Client: A tyrosine just ahead of the acidic tail is the only aromatic residue in the patch that interests me. The target is a winged helix-turn-helix domain-containing protein from Methanocrinis, possibly just one domain of it.

Target: MTRRDRLQKIISILNICTRGANKTKIVYAANLNFRSVKPYLNLLENRGLITKNTNEDDTIVYQTTPKGKDLVNKLDSLHEMLEYDDL

Starting 77-residue minibinder: DIFEEILKVLREILFGEFEEDEEEEEEISDERLMKIIKMLKKIEYIVKKSKDLSSSEKRHLIKIINKLKEIANMLMN

Consultant: Every structure here is predicted, and every verdict on binding is computed from those structures, not measured. The starting binder has no reliable placement on the target. Each round builds on the best design so far, the reference, and is compared with it.

Client: Tighter or looser binding after E17K in the binder's first helix and L68P in its third?

Consultant: Looser, by prediction. Neither design docks convincingly, so contacts offer no explanation. Proline tends to break helices, but the charge reversal could also matter.

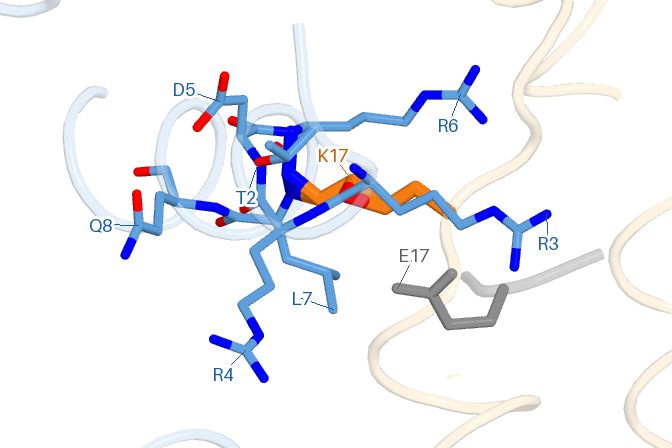
E17K near target R3, R4 and R6, with the old binder overlaid on the new pose, the old side chain gray, the new one orange and target residues blue. Throughout, dashed lines are the polar contacts of just the one model drawn; some don't hold up in repeat predictions, and the text doesn't count them.

Client: Is the I64E variant, in the third helix, worse at binding than the reference?

Consultant: Yes, it is predicted to be worse. The placement remains uncertain. Putting a charge where a hydrophobic side chain sits may cost packing, though no contacts confirm that.

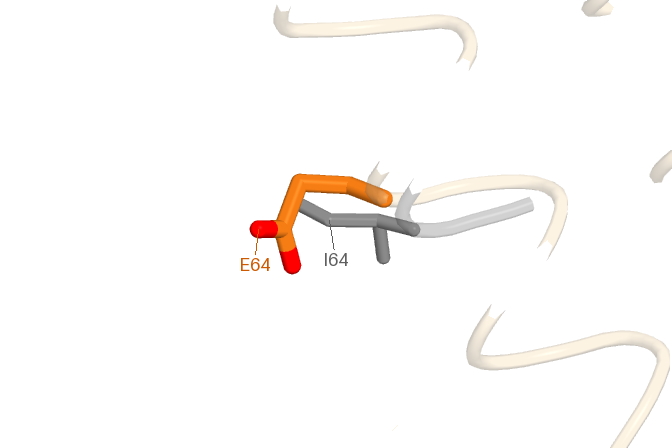
I64E, with the old binder overlaid on the new pose and no target residue close enough to draw.

Client: I only have budget for variants that improve binding. Does I13W, in the first helix, qualify?

Consultant: It doesn't; predicted binding is flat. Even with the larger aromatic side chain, the binder finds no dependable position, and the starting design remains the reference.

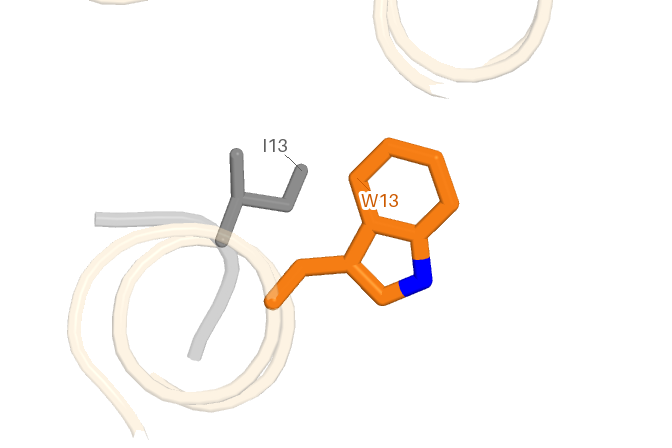
I13W, with no target residue close enough to draw.

Client: Give me a call on F15Y, also in the first helix: keep, cut, or indifferent?

Consultant: Keep; modelled binding improves. A credible pose emerges, with binder Y15 hydrogen-bonding to target H79. Tyrosine retains the ring and adds a hydroxyl, which may help settle the orientation. This becomes the reference.

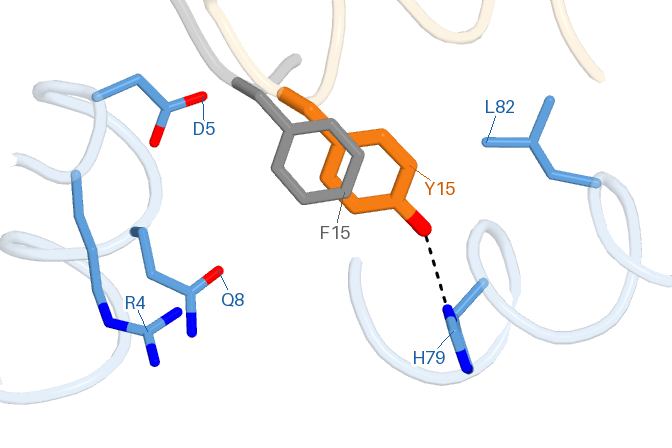
F15Y with target R4, D5, Q8, H79 and L82.

Client: Tighter or looser after D21L, in the loop following that helix?

Consultant: Looser, the prediction says. Binder D21 has no consistent partner, whereas leucine rests against target L43, and binder E19 gains a salt bridge to target R6. Those gains don't explain the decline.

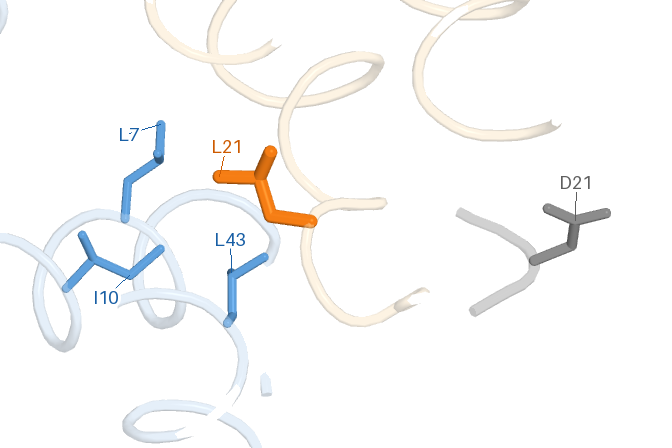
D21L near target L7, I10 and L43, with the old binder overlaid on the new pose.

Client: Is S56K, in the third helix, worse than the reference?

Consultant: No, their computed binding is comparable. The serine makes no lasting contact, while the longer lysine reaches L87 at the target's tip. That brings no apparent benefit, so serine stays.

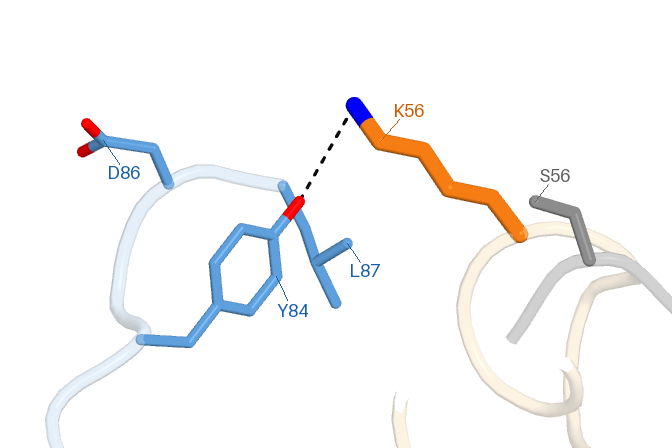
S56K with target Y84, D86 and L87.

Client: Does M74H, late in the third helix, earn a place in my budget?

Consultant: It doesn't; expected binding goes down. Binder M74 lies against target K67, D70, L71 and K74, and with histidine the pose becomes unreliable. A polar ring probably suits that leucine and the lysines' hydrocarbon stems poorly.

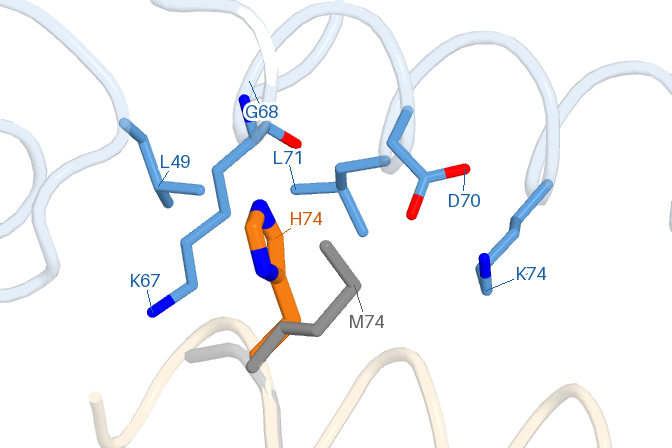
M74H overlaid on the earlier pose, with target K67, D70, L71 and K74.

Client: Keep, cut, or indifferent on R11H, in the first helix?

Consultant: Cut; predicted binding worsens. Binder R11 leans on target L82 and hydrogen-bonds to its backbone. With histidine there is no trustworthy pose, perhaps because the shorter side chain cannot do both jobs.

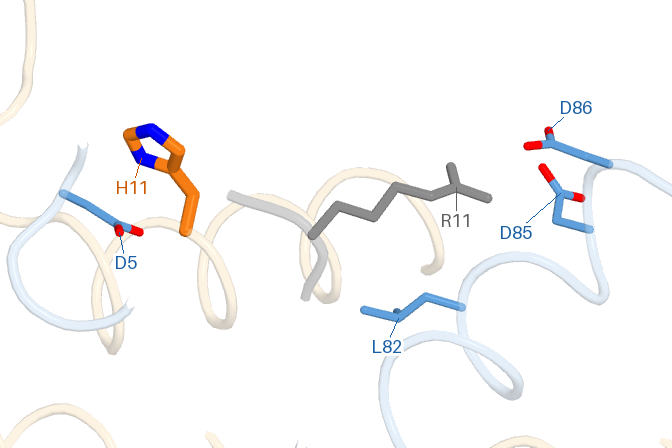
R11H overlaid on the earlier pose, with target L82, D85 and D86.

Client: Tighter or looser with F3Y and L7K in the first helix, plus K67M and M74I in the third?

Consultant: Far tighter, as modelled, and all four carry forward. Binder position 3 still has no regular partner, and K7 brushes target M81, L82 and D85, where leucine only grazes L82.

Binder M67 retains the lysine's contacts with target K74, L78 and M81 and adds S77; an uncharged chain plausibly suits that largely greasy surface. Binder I74 gives up target D70, stays against K67, L71 and K74, and adds a backbone hydrogen bond to K67. Binder F18 also gains contacts with target R6 and L75. No single substitution can take the credit.

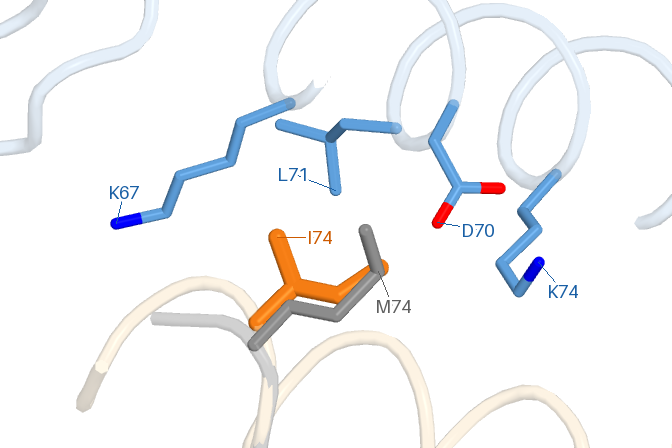
M74I with target K67, D70, L71 and K74, with the old binder overlaid on the new pose.

Client: Take E4M in the first helix, E20G and E26N in the loop, and I74L in the third helix. Worse than the reference?

Consultant: Yes, much worse in the prediction. Binder M4 removes a like-charge encounter with target D85, and N26 hydrogen-bonds to target R6, but G20 forfeits a salt bridge to that arginine. Binder L74 shifts its packing from target K67 to D70, while binder E12 and Y15 lose contacts with target R3. A weakened hold on the target's N-terminal arginines may contribute.

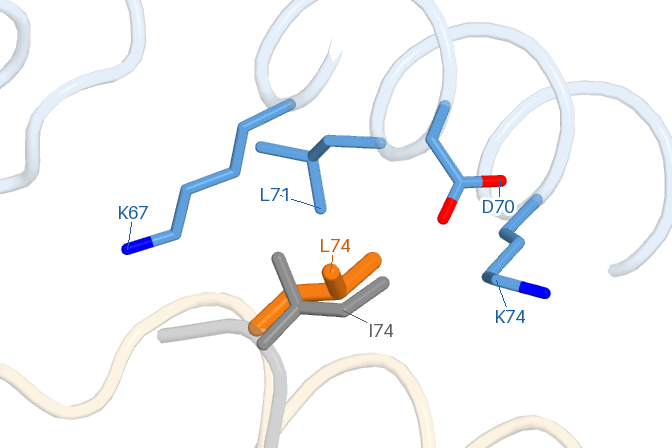
I74L with target K67, D70, L71 and K74.

Client: Do G16E in the first helix and K63R in the third qualify for funding together?

Consultant: They qualify; computed binding goes up, giving a new reference. Binder position 16 only skims target R3 either way. Position 63 trades packing on target M81 for a salt bridge to D86, and binder S56 and H60 gain contacts around the target's tail. Arginine suits that acidic stretch, though replacing glycine could also steady the helix.

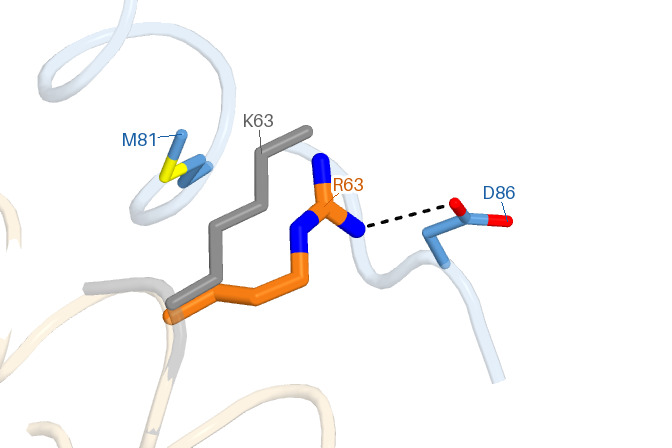
K63R with target M81 and D86.

Client: Your call on E4A, L14N and Y15M in the first helix, with R63M in the third?

Consultant: Cut; modelled binding worsens sharply. The pose shifts. Binder A4 no longer crowds target D85 with a like charge, but N14 loses the leucine's contact with target L78, and M15 merely brushes R6 where tyrosine covers R3, R4 and L7. Binder M63 rests on target M81 without the D86 salt bridge. Lost hydrophobic packing and charge pairing probably both matter.

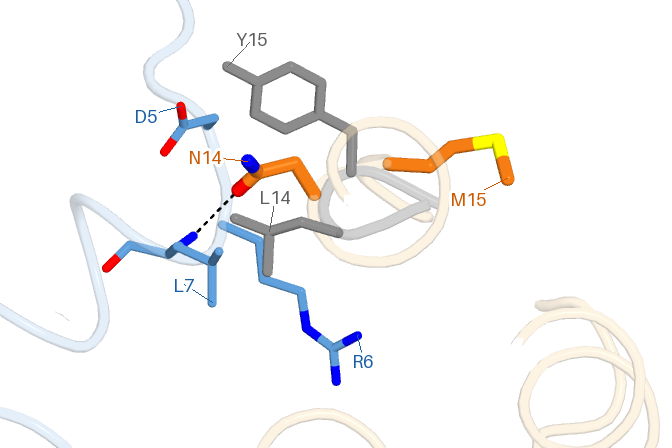
L14N and Y15M with target D5, R6 and L7, with the old binder overlaid on the new pose.

Client: Tighter or looser after R11K in the first helix, E19D in the loop, M67E in the third helix and N77E at the end?

Consultant: Much looser, by prediction. Binder K11 pairs with target E83 but loses the hydrogen bond to L82's backbone. The shorter D19 drops the salt bridge to target R3, and E67 leaves target K74 and L78 for M81. Binder position 77 keeps its backbone bond to target K67. Charge beside a hydrophobic patch is one suspect among several.

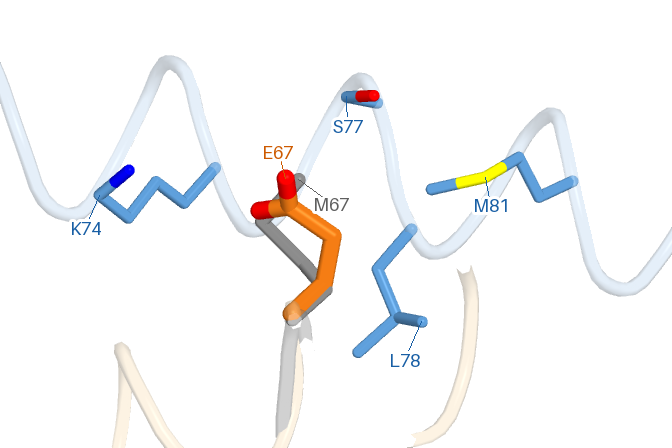
M67E with target K74, S77, L78 and M81.

Client: Is D30N, in the second helix, combined with S56K worse than the reference?

Consultant: Yes, predicted binding is far worse. Binder position 56 touches target L87 either way, but neutral N30 loses the salt bridge to target R47, and binder F18 loses contacts with target R6 and I10. I suspect the missing charge.

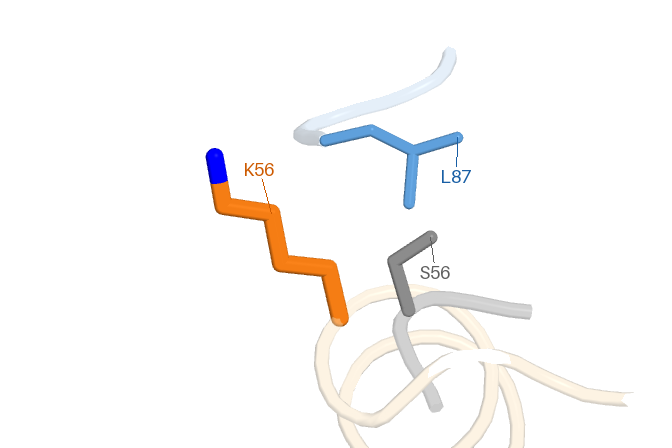
S56K with target L87.

Client: Is L14I in the first helix, with R63Y, L68I and I71R in the third, worth my budget?

Consultant: It isn't; expected binding falls steeply. No dependable pose survives. In the reference, binder L14, L68 and I71 all meet target L78, I71 also covers L71, K74 and L75, and R63 pairs with D86. Burying arginine among those leucines looks costly, but the substitutions can't be separated.

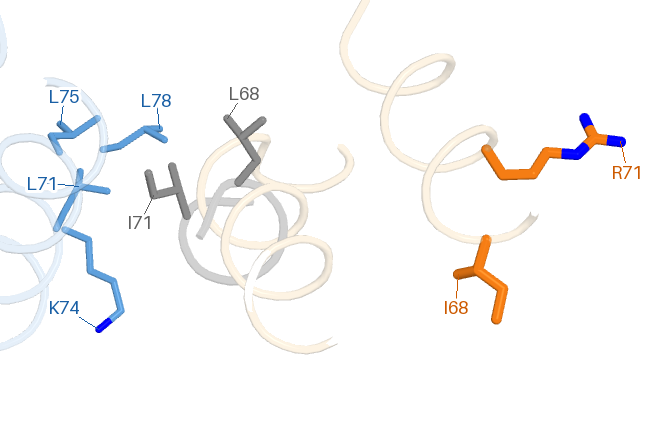
I71R and L68I overlaid on the earlier pose, with target L71, K74, L75 and L78.

Client: Keep, cut, or indifferent on S56K alone, on the present reference?

Consultant: Indifferent; computed binding is flat. Serine and lysine both sit against target L87, so serine stays. This points to D30N as the main cause of that pair's large drop.

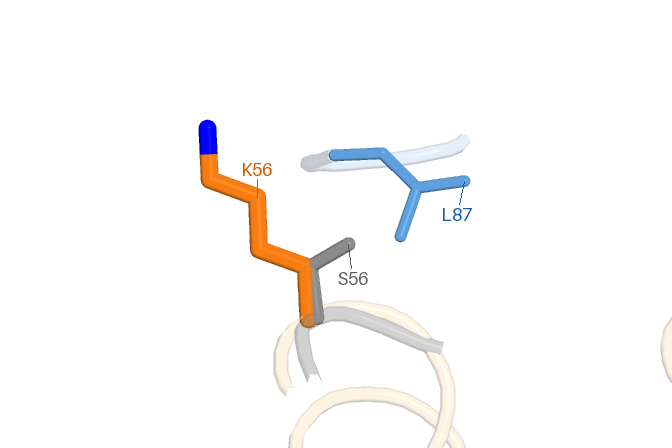
S56K with target L87.

Client: Tighter or looser after M76I, at the end of the third helix?

Consultant: Tighter, as predicted, so it joins the reference. Both side chains only graze target R47, while binder E26 picks up contact with target P39. The local contacts don't explain the gain.

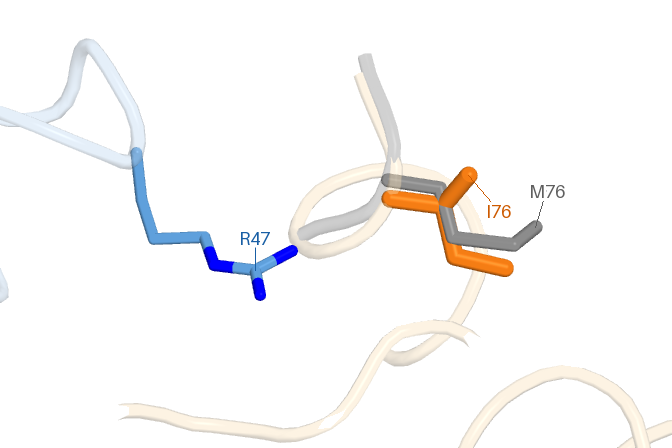
M76I with target R47.

Client: And E26D in the loop, D30N in the second helix, E70D in the third and terminal N77K: worse than the reference?

Consultant: Yes, far worse in the model. Binder D26 keeps target P39 and D70 keeps the salt bridge to target K74. But N30 again loses target R47, and binder K77 moves from target K67 to that arginine, bringing positive charges together. Binder E12 also loses its salt bridge to target R3. This fits a need for acid near R47, without isolating it.

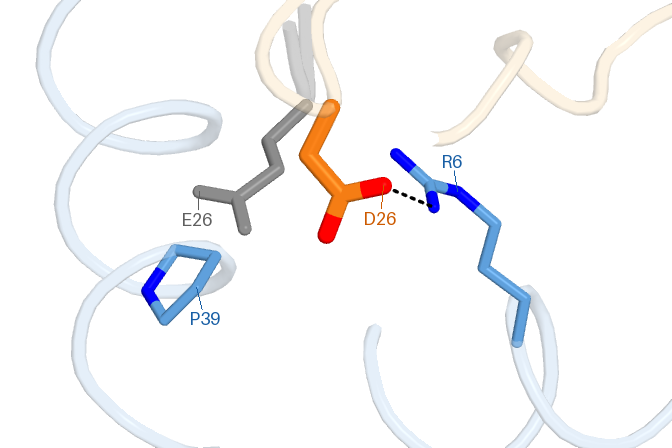
E26D with target R6 and P39.

Client: Which design comes out best overall?

Consultant: The one carrying F3Y, L7K, F15Y, G16E, K63R, K67M, M74I and M76I. It has a confidently modelled interface and far better predicted binding than the start.

Final binder: DIYEEIKKVLREILYEEFEEDEEEEEEISDERLMKIIKMLKKIEYIVKKSKDLSSSEKRHLIRIINMLKEIANILIN

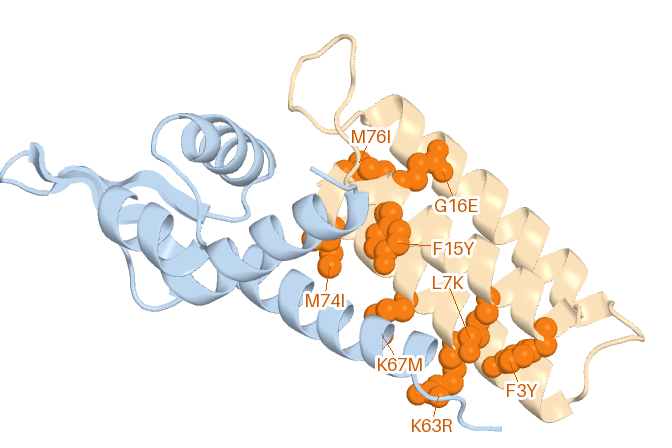
The final complex, with the target pale blue, the binder pale orange and side chains that differ from the start as orange spheres.

Client: So what does this target want from a binder?

Consultant: The predictions favor a hydrophobic center with matched charges around it. Binder L14, F18, I64, M67, L68, I71 and I74 cover the patch formed by target L7, I10, L71, L75, L78, M81 and L82. Tyrosine is favored at binder position 15, which ends up against target R3, R4 and L7.

The target's acidic end is met by basic side chains: binder K7 pairs with D85, R11 with E83 and R63 with D86, while binder Y3 and H60 lie along the tail. Its basic residues are met by acids: binder E12 and E19 pair with R3, E27 and D30 with R47, and E70 with K74.

The predictions argue against histidine at binder position 11 or 74, glutamate at 64, leucine at 21 and neutralizing D30. Polar or charged residues at 14, 67 and 71 also look unfavorable, though that evidence comes only from combined substitutions.